# Lecture Notes: A Nanobody against a Multi-Ubiquitin Domain-Containing Protein

The target is a bacterial multi-ubiquitin domain-containing protein, or one domain of it; the binder is a nanobody, and both chains are numbered sequentially.

Target: MVVNGREKTVPKGEYSFDQIVALAFDPVPTGNNIVFTITYRGGHGHKPEGILVEGESVKVKDGMIFNVKATDKS

Starting nanobody: EVQLVESGGGLVQPGGSLRLSCAASGRYESIVAMGWFRQAPGKGRELVASILMVTGSTYYPDSVEGRFTISRDNAKRMVYLQMNSLRAEDTAVYYCAASLSLYFRPDHTYWGQGTQVTVSS

Every structure and outcome below is a model's computed opinion of the interface, not a laboratory measurement.

## 1. Trial 1: V32→A + L102→I + P106→G

This trial changes one CDR1 residue and two CDR3 residues of the starting design. The variant is a poorer predicted binder, so the start remains the best design so far. In the start, V32 packs on the target's D18. L102 makes a backbone hydrogen bond to D18 and packs on D18, V21, A22, V28 and F36, while P106 has no lasting contact. The variant cannot be placed reliably, so its new contacts are unknown. Alanine's smaller side chain may cost packing at 32, but the three mutations cannot be separated.

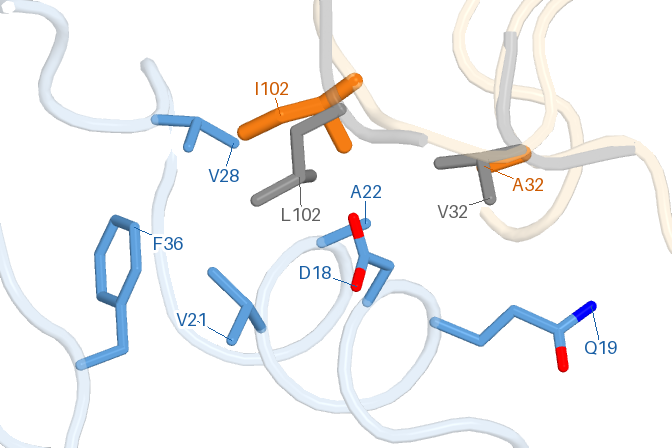
Mutations V32→A and L102→I near target residues D18, Q19, V21, A22, V28 and F36, with the variant laid onto the earlier pose; old side chains are gray, new ones orange and target residues blue. Here and below, any dashes link polar atoms that lie close in one sampled model; the text counts only contacts that most of the models share.

## 2. Trial 2: V54→T + L102→F + Y103→D

Again starting from the original design, one CDR2 and two CDR3 residues change. The combination is predicted to bind worse and is not kept. Before it, V54 packs on the target's Q19, A22 and L23, L102 fills the contacts described above, and Y103 hydrogen-bonds to the backbone of P29 and packs on T30. No dependable pose shows what replaces them. One possible cause is that threonine is more polar than valine, which suits A22 and L23 less well.

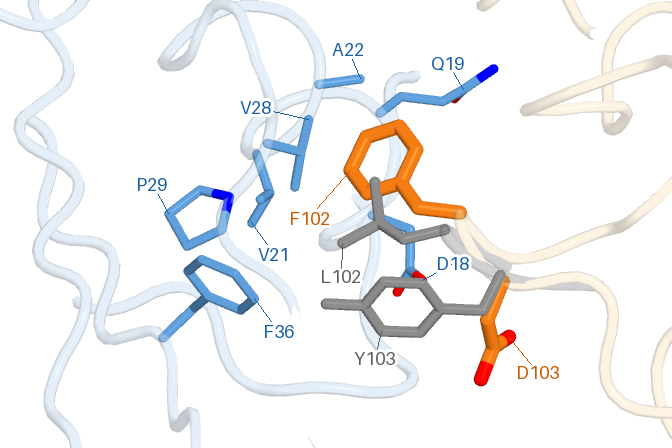
Mutations L102→F and Y103→D near target residues D18, Q19, V21, A22, V28, P29 and F36, with the variant laid onto the earlier pose.

## 3. Trial 3: E29→R + Y103→R

Here CDR1 and CDR3 each receive an arginine. The pair is expected to help, and this variant becomes the best design so far. E29 offers only a backbone hydrogen bond to the target's Q19. R29 keeps that bond, while its side chain hydrogen-bonds to the backbone of E14 and to Y15, and also packs on Y15. At 103, the tyrosine's contacts with P29 and T30 give way to a hydrogen bond to the backbone of G31. Arginine's long, polar side chain probably explains the added reach at 29; the share owed to 103 is unclear.

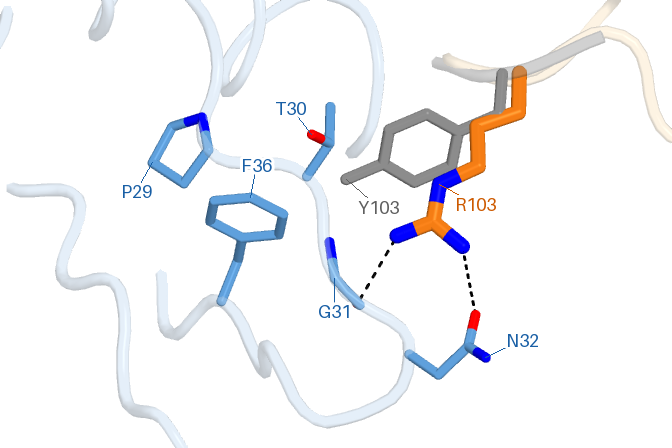
Mutation Y103→R near target residues P29, T30, G31, N32 and F36.

## 4. Trial 4: R29→A + V32→N + S101→D

These mutations go into the design carrying R29 and R103. The result is predicted to bind much more weakly, and the best design so far is unchanged. R29 loses the side chain that reaches the target's E14 and Y15, V32 loses its nonpolar packing on D18, and S101, which had only grazed D18, becomes acidic. The new arrangement cannot be modelled with confidence. A likely contributor is repulsion between D101 and the target's D18, both negatively charged.

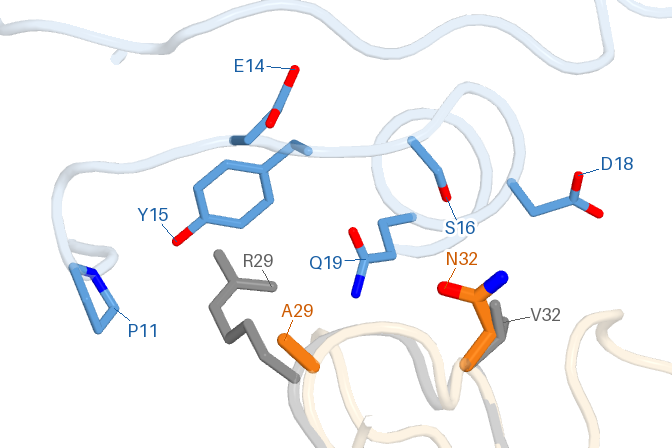
Mutations R29→A and V32→N near target residues P11, E14, Y15, S16, D18 and Q19, with the variant laid onto the earlier pose.

## 5. Trial 5: L52→Y + L100→F + S101→K

One CDR2 position and two neighboring CDR3 positions change together. The variant is a better predicted binder and is carried forward. L52 had touched the target's A22 and V28 only lightly; Y52 packs on both. F100 makes the same slight contact with D18 as L100 did. K101 forms a salt bridge with E54, where serine had only brushed D18. Elsewhere, V54 now packs on Y15 and L102 on F36. Lysine's positive charge plausibly suits this acidic patch, though the trial does not isolate it.

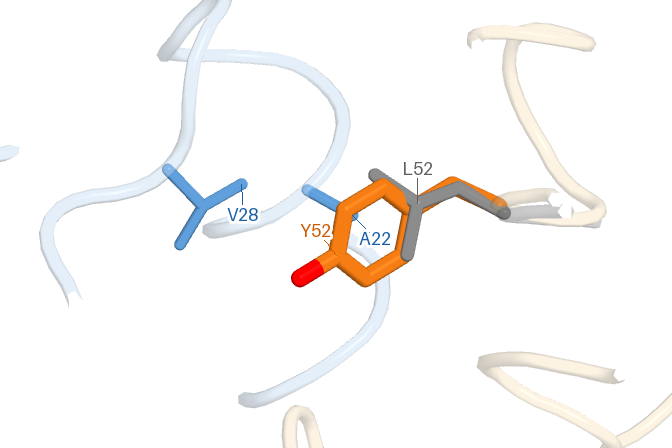
Mutation L52→Y near target residues A22 and V28.

## 6. Trial 6: F100→S + L102→F

Both mutations fall in CDR3 of the newly improved design. Together they are expected to hurt badly, so they are dropped. F100 contributes only a slight touch to the target's D18, whereas L102 packs on D18, V21, A22, V28 and F36. The variant's own contacts cannot be read with confidence. Phenylalanine is also nonpolar, so polarity cannot be the objection at 102; its bulk may be, as in trial 2, but F100→S could share the blame.

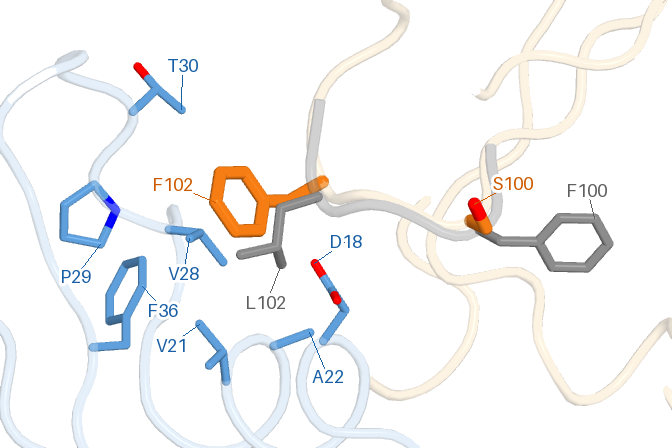
Mutations F100→S and L102→F near target residues D18, V21, A22, V28, P29, T30 and F36.

## 7. Trial 7: M53→L + L102→I

This trial pairs a CDR2 mutation with one in CDR3. The variant is predicted to bind more tightly and becomes the best design so far. Position 53 has no lasting target contact before or after. I102 gains a backbone hydrogen bond to the target's D18 and still packs on D18, V21, V28 and F36, though not on A22. K101 now packs on D18, while V54 loses its packing on Y15. I102 also appeared in trial 1's poorer variant, so its effect may depend on its surroundings, and M53→L cannot be excluded as a contributor.

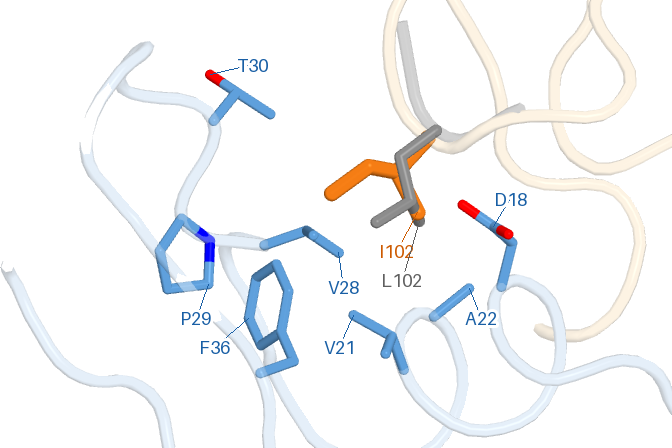
Mutation L102→I near target residues D18, V21, A22, V28, P29, T30 and F36.

## 8. Trial 8: V54→H + I102→K

Two nonpolar contact residues are exchanged for polar ones. The design is a much poorer predicted binder, and the best design so far stands. V54 had packed on the target's Q19, A22 and L23, and I102 on D18, V21, V28 and F36. The model offers no trustworthy new pose. Placing lysine's charge among V21, V28 and F36 is a plausible cost, although histidine at 54 may matter too.

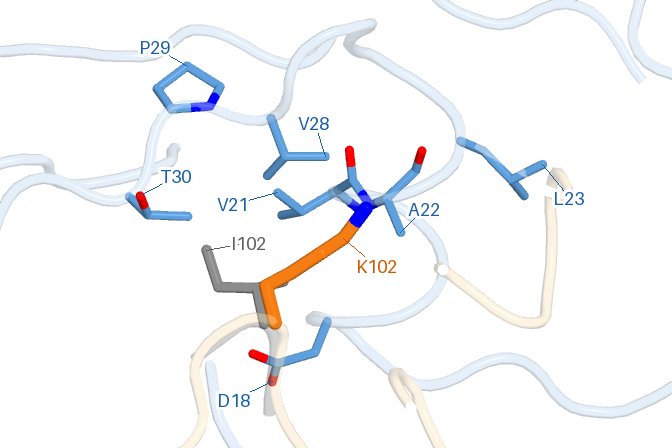
Mutation I102→K near target residues D18, V21, A22, L23, V28, P29 and T30, with the variant laid onto the earlier pose.

## 9. Trial 9: S57→I + I102→G

CDR2 gains an isoleucine while CDR3 loses one. This variant is predicted to bind far worse and is set aside. S57 had hydrogen-bonded to the target's D26, and I102 had packed on D18, V21, V28 and F36. What remains of these contacts is uncertain. Glycine has no side chain with which to fill the nonpolar site, a probable loss; isoleucine's side chain also cannot hydrogen-bond to D26.

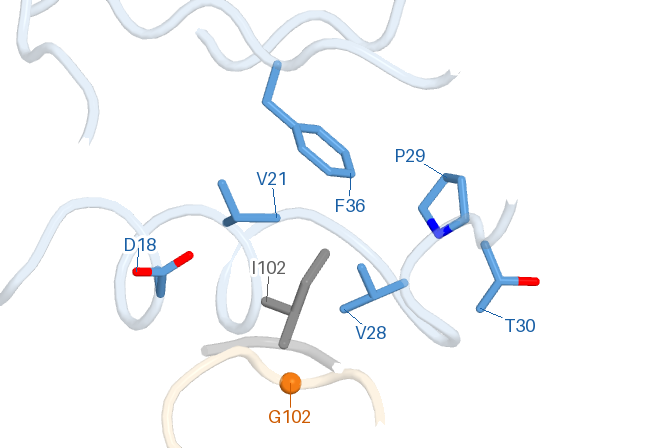
Mutation I102→G near target residues D18, V21, V28, P29, T30 and F36.

## 10. Trial 10: K101→G + I102→M

Two adjacent CDR3 residues change in the best design so far. The pair is expected to hurt greatly, and neither mutation is kept. K101 packs on the target's D18 and forms salt bridges with D18 and E54; I102 holds its nonpolar site. The altered loop has no reliable predicted placement. Losing lysine's charge beside two acidic residues may explain much of this, but I102→M is not tested alone.

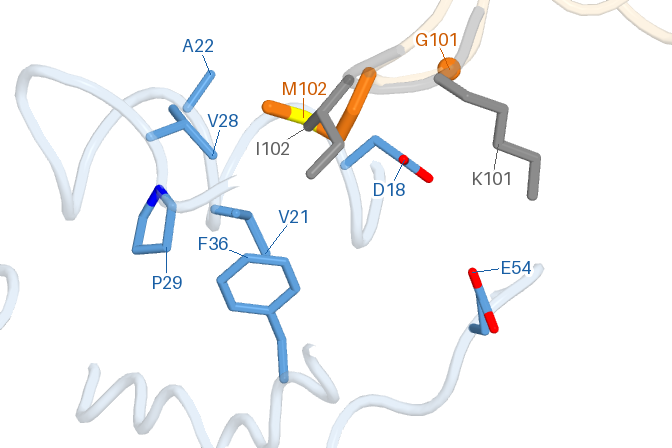
Mutations K101→G and I102→M near target residues D18, V21, A22, V28, P29, F36 and E54.

## 11. Trial 11: K101→R + R103→N

Another CDR3 pair is tried on the same design. It is predicted to bind about equally well, so the best design so far stays in place. R101 still packs on the target's D18 and keeps the salt bridge with E54, but not the one with D18. R103 had hydrogen-bonded to the backbones of T30 and G31 and packed on T30; N103 makes no steady contact. Retaining positive charge at 101 may help to offset that loss.

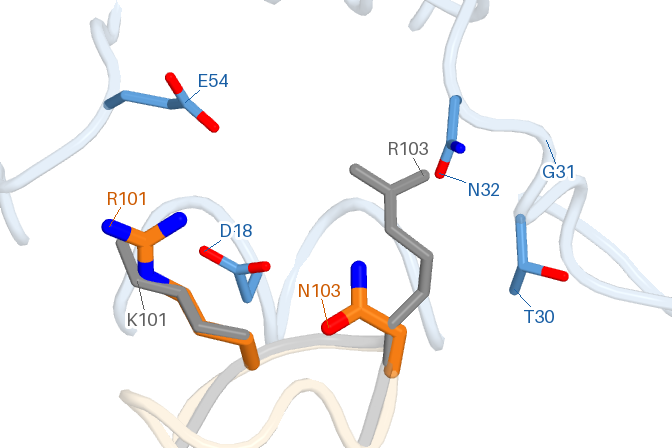
Mutations K101→R and R103→N near target residues D18, T30, G31, N32 and E54.

## 12. Trial 12: I102→T + R103→K

The next pair leaves K101 intact. The variant is a poorer predicted binder and is not adopted. T102 still packs on the target's D18, V21 and V28, but loses the backbone hydrogen bond to D18 and the packing on F36. K103 keeps the contacts with T30, drops G31 and gains a hydrogen bond to N32. Threonine's greater polarity probably suits the site at 102 less well, whereas the contacts at 103 look largely preserved.

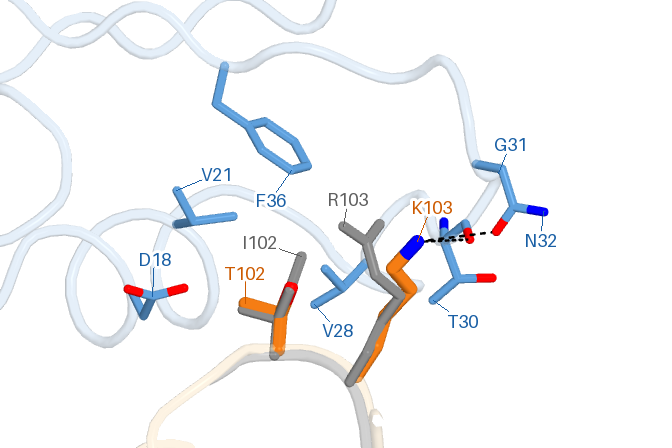
Mutations I102→T and R103→K near target residues D18, V21, V28, T30, G31, N32 and F36.

## 13. Trial 13: F100→H + I102→Y

Both mutations alter CDR3. Together they make a much poorer predicted binder, leaving the best design so far untouched. F100 only skims the target's D18, so I102, with its backbone hydrogen bond to D18 and its packing on D18, V21, V28 and F36, has more to lose. The replacement contacts are unresolved. Tyrosine's larger, more polar side chain may fit this site poorly.

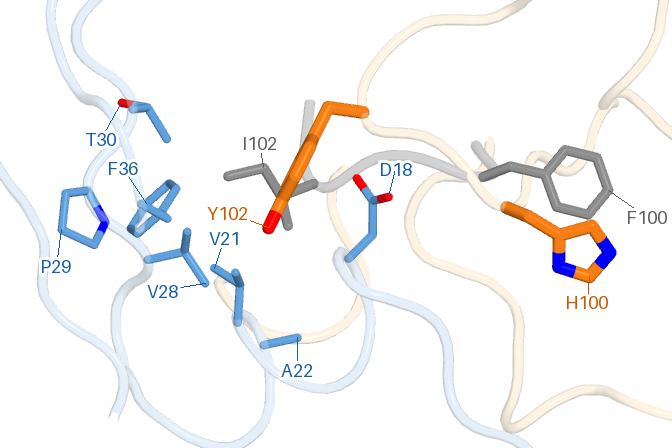
Mutations F100→H and I102→Y near target residues D18, V21, A22, V28, P29, T30 and F36.

## 14. Trial 14: S30→R + A33→R

CDR1 takes on two arginines. The variant is predicted to bind better and becomes the best design so far. S30 had made only slight contact with the target's Q19; R30 forms a salt bridge with E14. Position 33 has no steady target contact with either residue. The attraction between R30 and acidic E14 is the likeliest visible reason, while any effect of R33 goes unexplained.

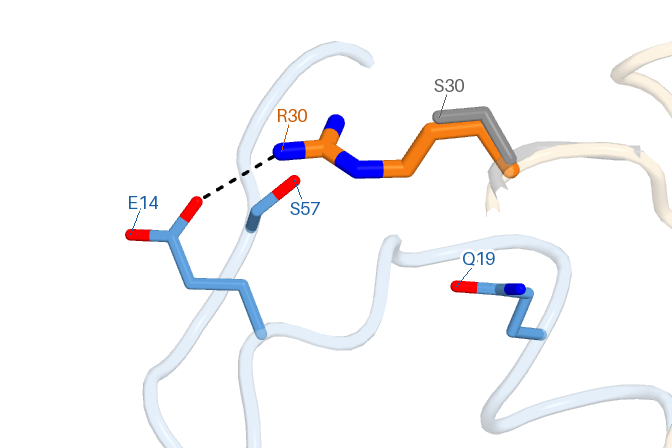
Mutation S30→R near target residues E14, Q19 and S57.

## 15. Trial 15: I31→P + V32→D

Two neighboring CDR1 residues change in the design that now carries R30 and R33. The outcome is a much weaker predicted binder, and the mutations are discarded. I31 lightly touches the target's Q19, and V32 packs on D18. The new loop cannot be positioned confidently. D32 would bring negative charge close to D18, a probable source of repulsion, but proline's rigidity could also disturb the loop.

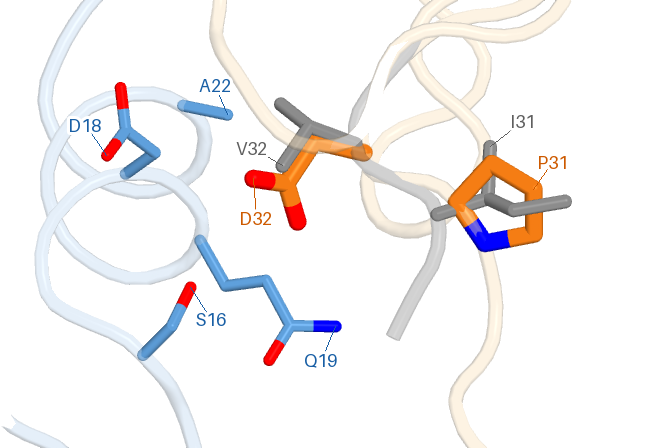
Mutations I31→P and V32→D near target residues S16, D18, Q19 and A22, with the variant laid onto the earlier pose.

## 16. Trial 16: Y52→E + R105→D

One mutation lies in CDR2, the other in CDR3. The pair is expected to hurt severely and is not carried forward. Y52 packs on the target's A22 and V28, but E52 merely skims A22, F25 and V28. R105's slight contact with N32 disappears. Elsewhere, the salt bridge from R30 to E14 is lost, as is V54's packing on Q19 and A22. A charged glutamate probably suits the nonpolar surface less well than tyrosine's aromatic ring.

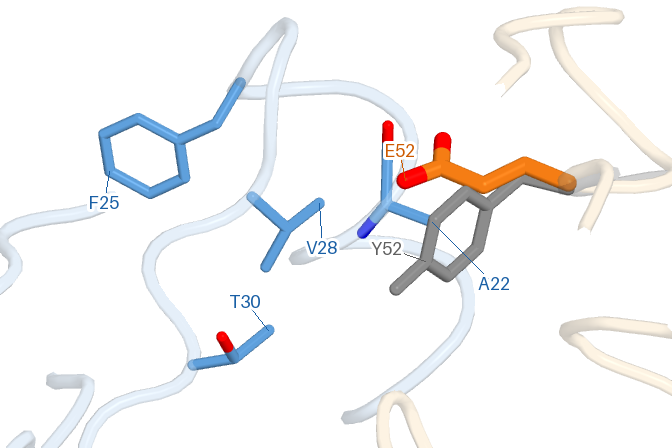
Mutation Y52→E near target residues A22, F25, V28 and T30.

## 17. Trial 17: V54→D + R103→F

The last pair again joins CDR2 and CDR3. It is predicted to bind much worse, so the best design so far keeps V54 and R103. V54 packs on the target's Q19, A22 and L23, while R103 packs on T30 and hydrogen-bonds to N32. The variant's contacts remain unclear. Aspartate's charge is probably unwelcome beside A22 and L23, though the phenylalanine may contribute.

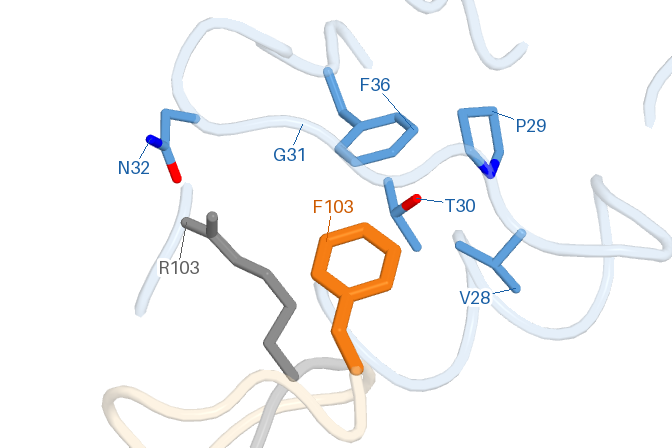
Mutation R103→F near target residues V28, P29, T30, G31, N32 and F36.

The overall best is therefore the design from trial 14. It is predicted to bind far more tightly than the start, with moderate confidence in its interface.

Final nanobody: EVQLVESGGGLVQPGGSLRLSCAASGRYRRIVRMGWFRQAPGKGRELVASIYLVTGSTYYPDSVEGRFTISRDNAKRMVYLQMNSLRAEDTAVYYCAASFKIRFRPDHTYWGQGTQVTVSS

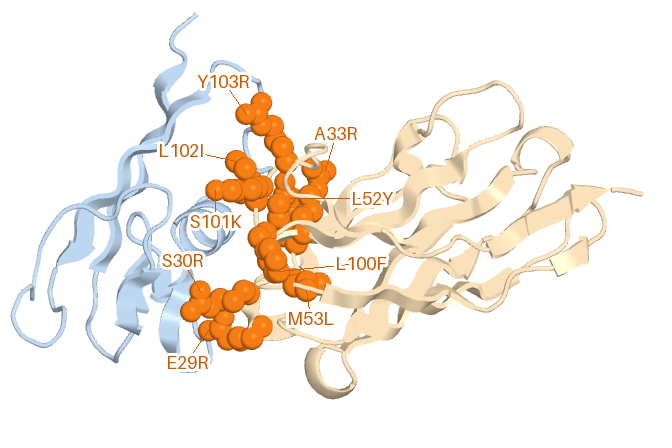
The whole final complex, with the target pale blue, the binder pale orange and the side chains that differ from the start shown as orange spheres.

## What this target wants from a binder

The predictions favor a nonpolar center with positive charge around it. Binder position 102 faces the target's V21, V28 and F36 and appears to want a medium-sized, branched nonpolar side chain. Isoleucine serves in the final design and leucine served before it; glycine, threonine, lysine, methionine, phenylalanine and tyrosine all appear in poorer variants, though always beside another mutation. Position 54 favors valine against A22 and L23, with threonine, histidine and aspartate best avoided. Position 52 favors tyrosine over glutamate, and valine at 32 is the safest choice beside D18.

Around this center, arginines at 29 and 30 reach E14 and Y15, and lysine or arginine at 101 suits D18 and E54. Acidic residues near these target acids are a poor bet. Serine at 57 is worth keeping for its hydrogen bond to D26. Position 103 looks more tolerant: arginine works well, and asparagine cost little when paired with R101. Because every trial combined mutations, these remain predicted preferences, and single-mutation tests would be needed to separate them.